Student: The target is a type II toxin-antitoxin system RelE/ParE family toxin from a Flavobacteriales bacterium: MTLEVSTSARQRLLGIWKRIRDGSSVERAEKVEERLLLRANELLAEPLKGPPEPHLAELNEGHRFLLLGRYKIIYRIIGEVIHITDFFDTKQHPSRMRG

The starting binder is a nanobody, numbered sequentially along its chain: QVQLVESGGGLVQAGGSLRLSCAASGFTGSPVMMHWYRQAPGKEREWVAAIIVSDGSTHYADSVKGRFTISRDNAKNTVYLQMNSLKPEDTAVYYCNVEAEDSDGFNYDYWGQGTQVTVSS

All structures and outcomes here are computed predictions, untested by experiment.

Would Glu101Asp + Phe106Tyr in the binder disrupt binding?

Tutor: Yes, predicted binding is severely disrupted. In the starting CDR3 loop, Phe106 lies against target Arg28, Lys31, Val32, Arg35 and Leu68, while Glu101 grazes target Gly69. Adding a hydroxyl and shortening an acid look conservative, yet the mutant has no reliable placement, so contacts cannot show which is responsible.

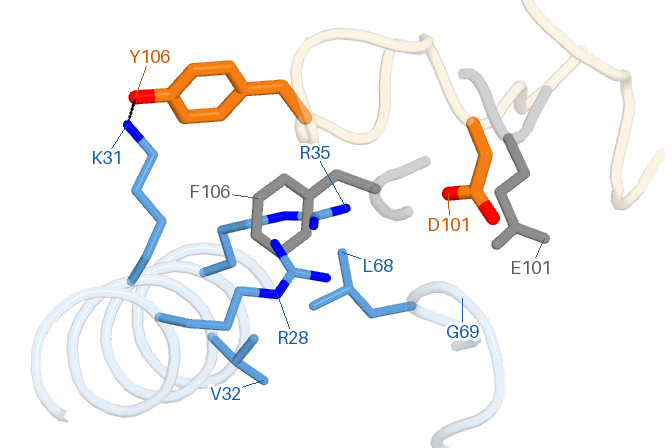
Phe106Tyr and Glu101Asp near target Arg28, Arg35 and Gly69, with old side chains gray, new ones orange and target residues blue. Only one of the repeated predictions is pictured each time, with dashes for its possible hydrogen bonds; some don't hold up in repeat predictions, and the text doesn't count them.

Student: Gly105Leu + Phe106Arg would impair recognition of the target. True?

Tutor: Not true; recognition is predicted to improve, making this the current lead. Leu105 rests on target Arg35 and Leu68, where glycine offers no side chain. Arg106 keeps only the contact with target Arg35, despite their like charges. Binder Asp104 and Asn107 lose hydrogen bonds involving backbone atoms, while Glu101 gains one to target Gly69. Leucine may take over the phenylalanine's hydrophobic role, though the mutations are not tested separately.

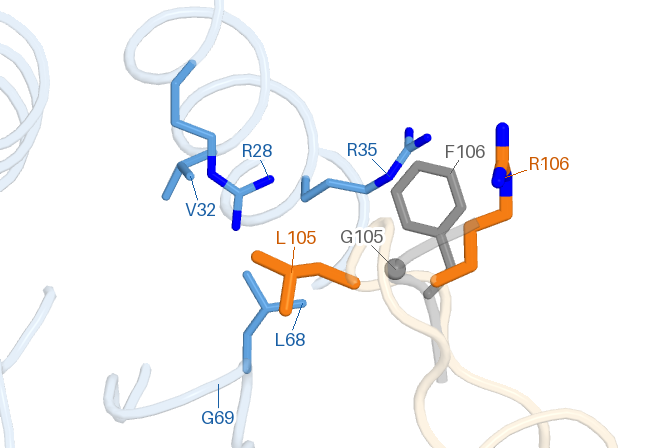
Gly105Leu and Phe106Arg by target Val32, Arg35 and Leu68, with the old binder laid onto the new pose.

Student: Does Leu105Lys + Arg106Lys make it bind better?

Tutor: No, it is predicted to bind far worse, with no dependable pose. Leucine's packing against target Arg35 and Leu68 may be hard to reproduce with a charged lysine, especially beside a helix already rich in positive residues.

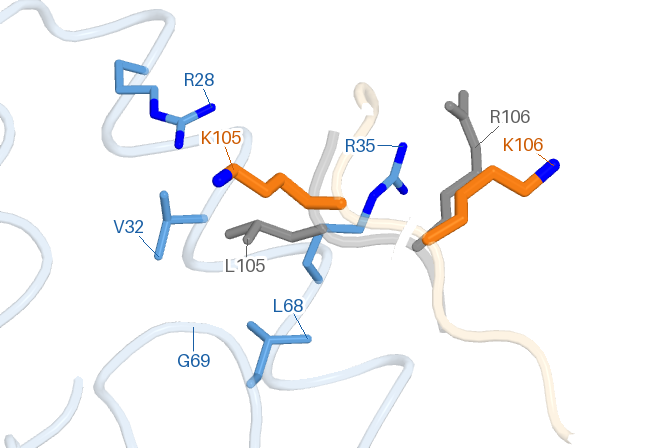
Leu105Lys and Arg106Lys laid onto the lead's pose, near target Arg28, Arg35 and Leu68.

Student: Is binding increased, decreased or unchanged by Ile52Phe + Arg106Phe?

Tutor: Sharply decreased, in the prediction. In the lead, Ile52 of CDR2 touches target Phe65 and Leu67, and Arg106 lies along target Arg35. Rigid rings might fit these places poorly, but the mutant's position is too uncertain to tell.

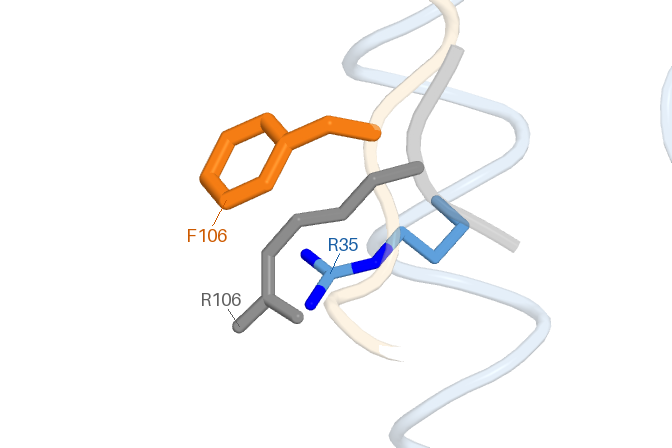
Arg106Phe laid onto the lead's pose beside target Arg35.

Student: Would Glu99Arg + Asn107Leu disrupt binding?

Tutor: Yes, modelled binding suffers greatly, and no credible pose emerges. Both original CDR3 residues meet target Arg39, Glu99 through a salt bridge and Asn107 through packing. Turning that attraction into repulsion is a plausible cause, though leucine may contribute.

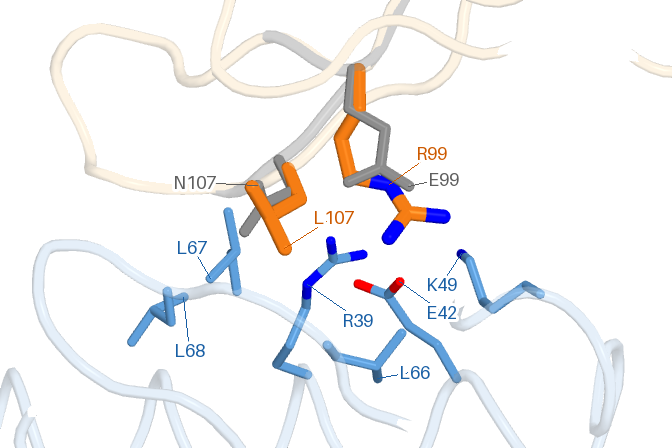
Glu99Arg and Asn107Leu laid onto the lead's pose, near target Arg39, Glu42 and Leu68.

Student: Glu101Ser + Asp109Ser would impair recognition. True?

Tutor: True, predicted recognition is impaired. Ser101 loses the hydrogen bond to the backbone of target Gly69. Ser109, also in CDR3, loses the salt bridge to target Lys49. Removing an acid from beside target Glu42 and Glu46 apparently does not compensate.

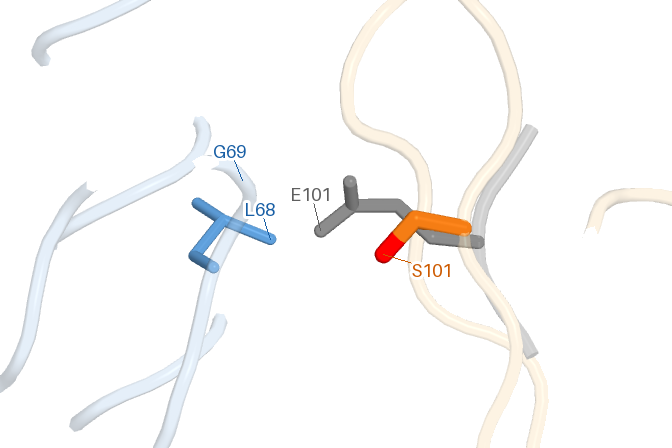
Glu101Ser beside target Leu68 and Gly69.

Student: Does Ile52Arg + His59Thr + Leu105Tyr improve binding?

Tutor: No, expected binding is far worse. Three packing sites change together: Ile52 on target Phe65 and Leu67, His59 of CDR2 on target Pro51, Pro54 and Phe65, and Leu105 on target Arg35 and Leu68. With no trustworthy pose, the blame cannot be divided.

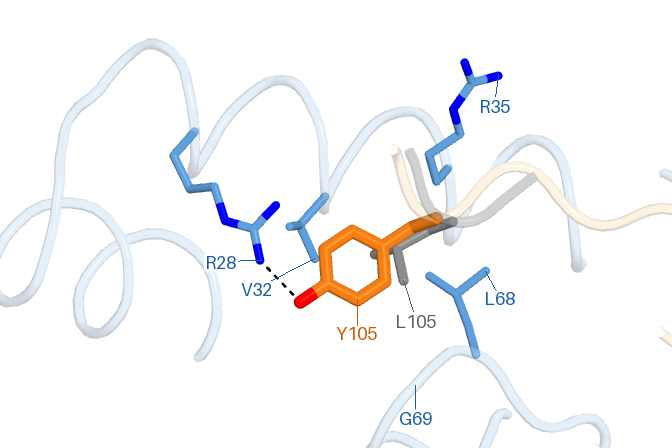
Leu105Tyr near target Val32, Arg35 and Leu68.

Student: How would you classify the effect of Glu101Ile + Leu105Gly + Arg106Trp?

Tutor: Predicted binding is greatly decreased, and the binder's placement becomes uncertain. Isoleucine's side chain cannot hydrogen-bond to target Gly69, glycine cannot supply leucine's packing, and tryptophan adds bulk beside target Arg35. Any of these could matter.

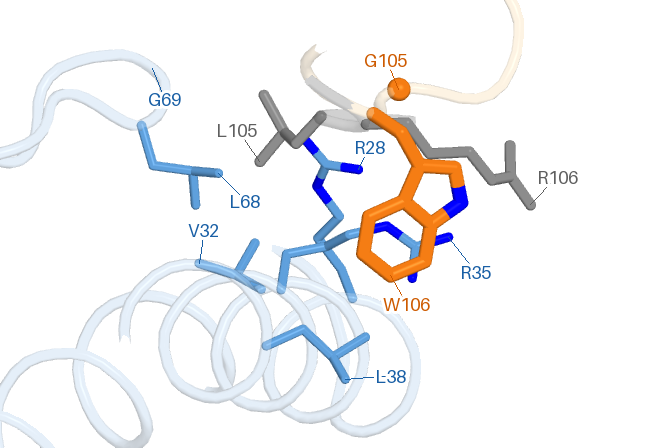
Arg106Trp and Leu105Gly laid onto the lead's pose, near target Arg35, Leu38 and Leu68.

Student: Would Gly29Ala + Ser103Pro + Asn107Val disrupt binding?

Tutor: No, it enhances predicted binding, and all three mutations join the current lead. The contacts do not explain why: Ala29 in CDR1 makes no lasting contact, Pro103 only brushes target Arg28, and Val107 leans on target Arg39, all much as before. Proline might stiffen CDR3, but that is conjecture.

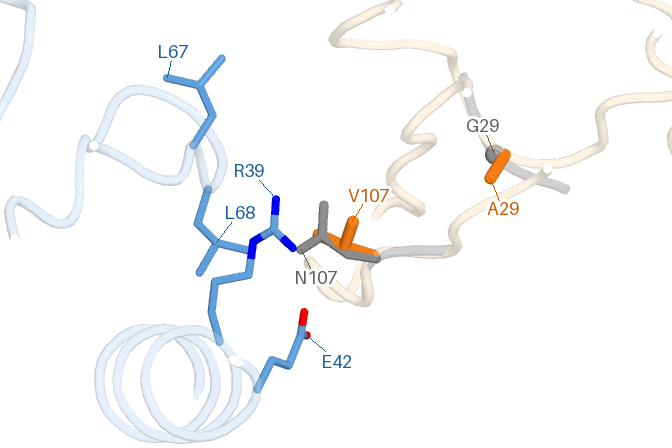
Asn107Val and Gly29Ala, with target Arg39, Glu42, Leu67 and Leu68.

Student: His59Tyr + Val107Ile would impair recognition. True?

Tutor: Not true; modelled recognition improves, and this becomes the current lead. Tyr59 keeps histidine's contacts with target Pro54 and Phe65, adds target Pro51 and hydrogen-bonds to target Lys72. Ile107, one carbon larger than valine, reaches target Leu68 as well as Arg39. Either gain could help.

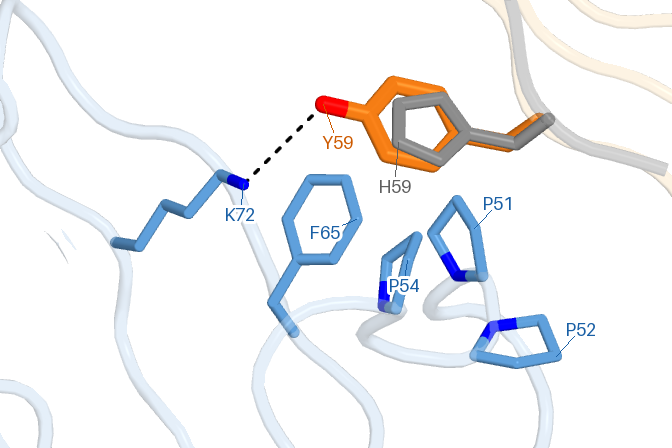
His59Tyr among target Pro51, Pro54, Phe65 and Lys72.

Student: Does Tyr59His + Arg106Trp make it bind better?

Tutor: No, it is computed to bind much worse. His59 retains the packing but lacks the hydrogen bond to target Lys72. Trp106 touches target Arg35 and Leu38 and removes the pairing of like charges, so its contacts give no obvious reason for the drop.

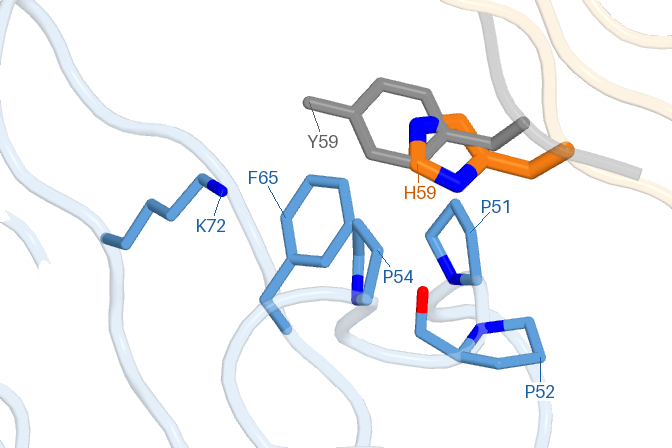
Tyr59His near target Pro51, Pro54, Phe65 and Lys72.

Student: Is binding increased, decreased or unchanged with Tyr59Val + Ile107Val?

Tutor: Increased, by prediction, so this is now the current lead. Val59 sits on target Pro52 and Pro54, giving up target Pro51, Phe65 and Lys72, while Val107 loses target Leu68. With position 107 restored, only His59Val separates this design from the lead that introduces Pro103, so valine is favored over histidine here. A compact nonpolar side chain may suit the proline rings.

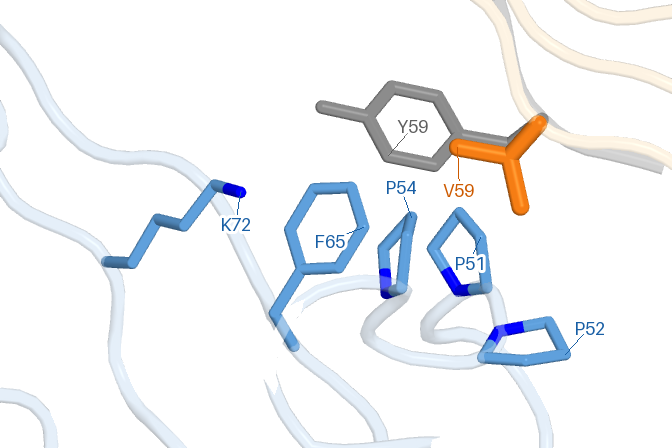
Tyr59Val near target Pro52, Pro54, Phe65 and Lys72.

Student: Would His35Leu + Arg106Glu disrupt binding?

Tutor: Yes, predicted binding is badly disrupted. The binder's His35, in CDR1, nestles against target Pro51, which leucine hardly reaches. Glu106 might seem a natural partner for target Arg35, but it only lies against it, forming no salt bridge. The damage could come from either site.

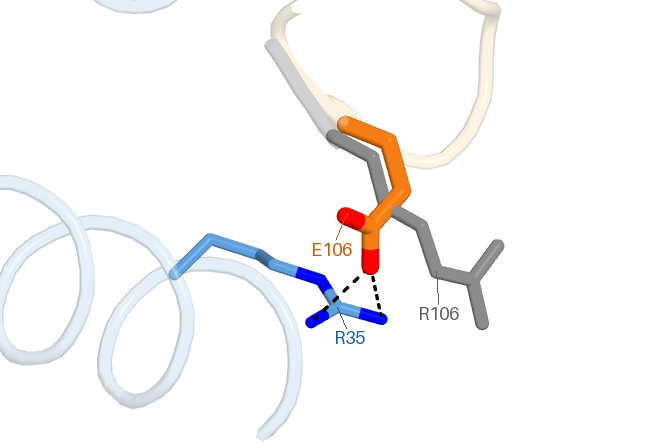
Arg106Glu beside target Arg35.

Student: Asp104Tyr + Asp109Glu would impair recognition. True?

Tutor: Not true; predicted recognition stays about steady, and the lead is kept. Tyr104 loses a backbone hydrogen bond to target Arg35, and binder Arg106 stops packing there. Glu109 loses the salt bridge to target Lys49 and sits near target Glu46. The contacts do not explain why these losses are tolerated.

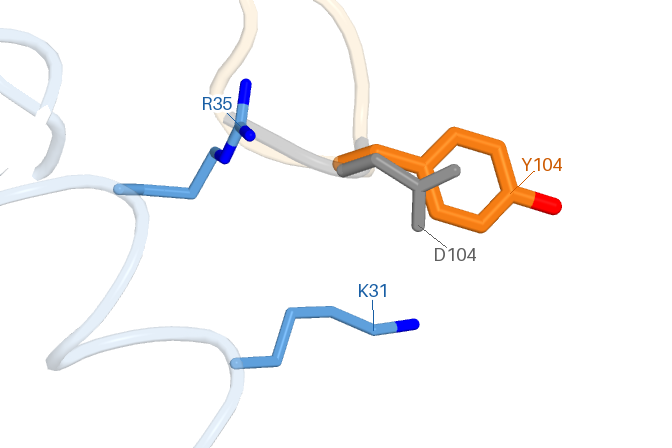
Asp104Tyr beside target Lys31 and Arg35.

Student: Does Met33Pro + Val59His improve binding?

Tutor: No, modelled binding is far worse, without a reliable pose. In the lead, Met33 of CDR1 covers target Phe65 and Leu67, and Val59 meets target Pro52 and Pro54. Restoring His59 alone would recreate an earlier lead that does dock, which points to proline for the lost pose. It may remove packing or distort the backbone.

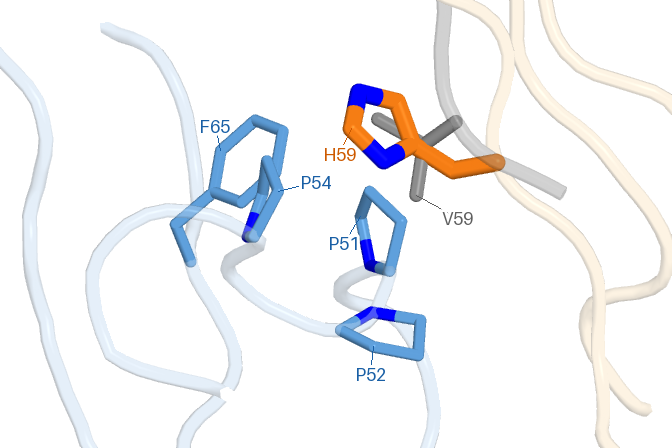
Val59His near target Pro51, Pro52, Pro54 and Phe65.

Student: How would you classify Val59His + Arg106Phe?

Tutor: Expected binding is strongly decreased. His59 touches target Pro51, Pro54 and Phe65 and hydrogen-bonds to the backbone of target Pro52. Phe106 keeps target Arg35 and adds Leu38, while binder Met33 slips off target Phe65. Giving up the favored valine probably contributes, and the new contacts do not make a better design.

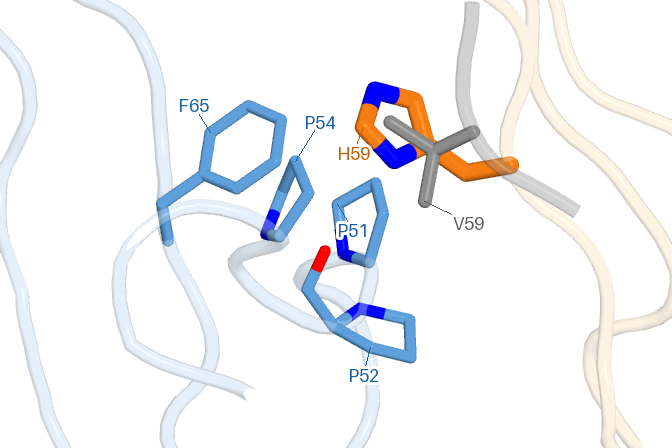
Val59His beside target Pro52, with Pro51, Pro54 and Phe65 nearby.

Student: Would Ile52Ser + Pro103Tyr disrupt binding?

Tutor: Yes, predicted binding weakens. Small, polar Ser52 loses isoleucine's contact with target Phe65, and Tyr103 loses proline's light touch on target Arg28. Lost hydrophobic packing is a reasonable explanation, though a looser CDR3 could also matter.

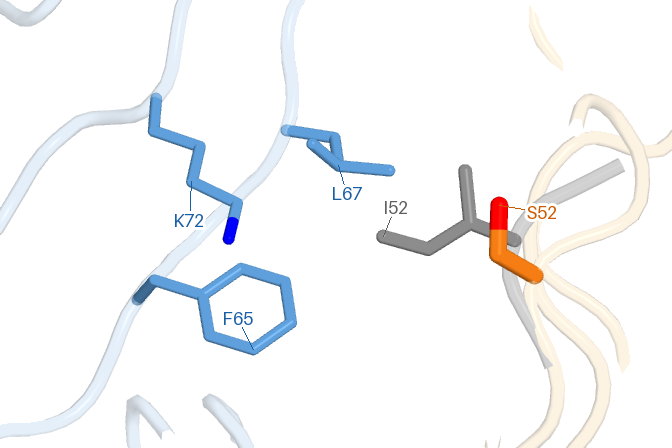
Ile52Ser near target Phe65, Leu67 and Lys72.

Student: Leu105Trp + Asp109Trp would impair recognition. True?

Tutor: True, computed recognition is heavily impaired. Trp105 keeps target Val32, Arg35 and Leu68 and spreads onto Gly69 and Tyr71, but Trp109 replaces the salt bridge to target Lys49 with simple packing. Binder His35 and Arg106 also lose their packing, suggesting that the large rings displace other parts of the interface.

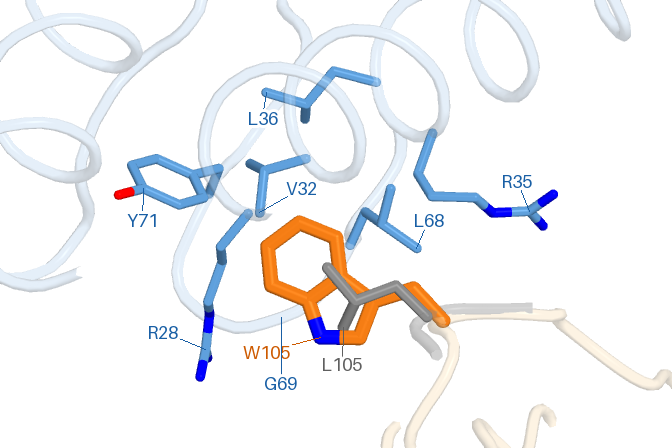
Leu105Trp among target Val32, Arg35, Leu68, Gly69 and Tyr71.

Student: Does Ile52Phe + Asp104Gln + Leu105Met make it bind better?

Tutor: No, it is predicted to bind far worse. Phe52 reaches target Leu67 and Lys72 in addition to Phe65, and Met105 keeps leucine's partners. The backbone hydrogen bond to target Arg35 moves from binder position 104 to 105, and Arg106 loses its packing there. These shifts do not clearly explain so large a fall.

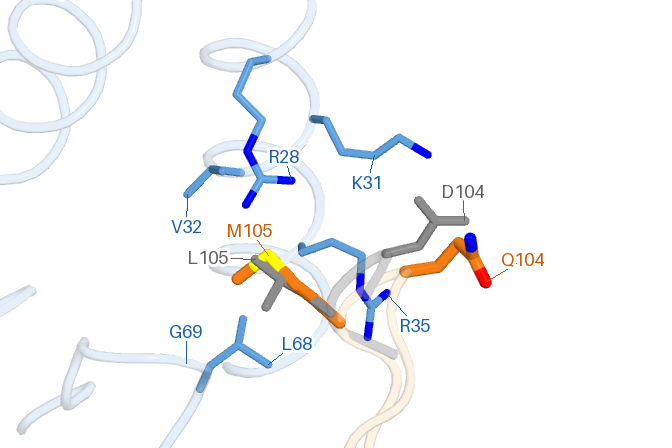
Leu105Met and Asp104Gln near target Lys31, Val32, Arg35 and Leu68.

Student: Which design comes out best overall?

Tutor: The lead reached through Tyr59Val + Ile107Val. Relative to the start, it carries Gly29Ala + His59Val + Ser103Pro + Gly105Leu + Phe106Arg + Asn107Val. It is predicted to bind far better, and its interface is modelled with confidence.

Its sequence is: QVQLVESGGGLVQAGGSLRLSCAASGFTASPVMMHWYRQAPGKEREWVAAIIVSDGSTVYADSVKGRFTISRDNAKNTVYLQMNSLKPEDTAVYYCNVEAEDPDLRVYDYWGQGTQVTVSS

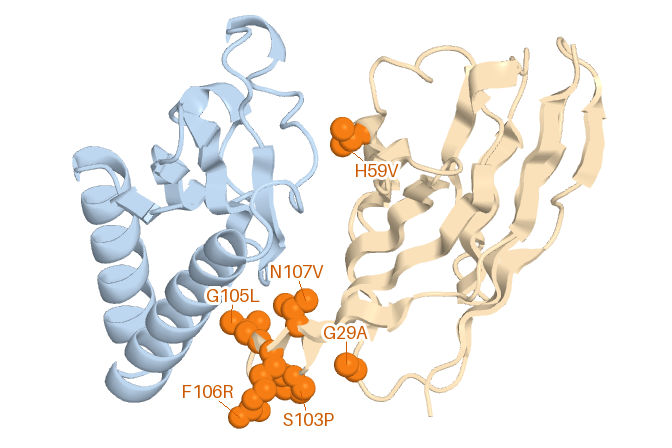
The whole final complex, with the target pale blue, the binder pale orange and side chains that differ from the start as orange spheres.

Student: What does this target want from a binder?

Tutor: The predictions favor modestly sized side chains covering two patches. On the first, binder Met33 and Ile52 supply hydrophobic cover for the target strand bearing Phe65 and Leu67. Next to it, the rings of binder His35 and framework Trp47, together with Val59, meet the target loop of Pro51, Pro52 and Pro54. Valine is preferred to histidine at position 59, and tyrosine also appears in an improved design.

On the second patch, along the target's helix, they favor an aliphatic Leu105 against target Val32, Arg35 and Leu68, and a small branched residue at 107 against target Arg39. Arg106 is favored alongside Leu105 despite facing a like charge: every mutant replacing it fares far worse, although each also carries another mutation.

Around these patches, the favored design keeps acids at binder positions 99, 101 and 109, paired respectively with target Arg39, the Gly69 backbone and Lys49. The Lys49 salt bridge can be lost in one mutant without evident cost.

The predictions discourage combinations that reverse the charge at binder position 99, put proline at 33, replace Ile52 with a polar or aromatic residue, or bring large rings to 105 and 106. Since these mutations come in groups, most single-position preferences remain inferences, and extra contacts alone are a poor guide to predicted binding.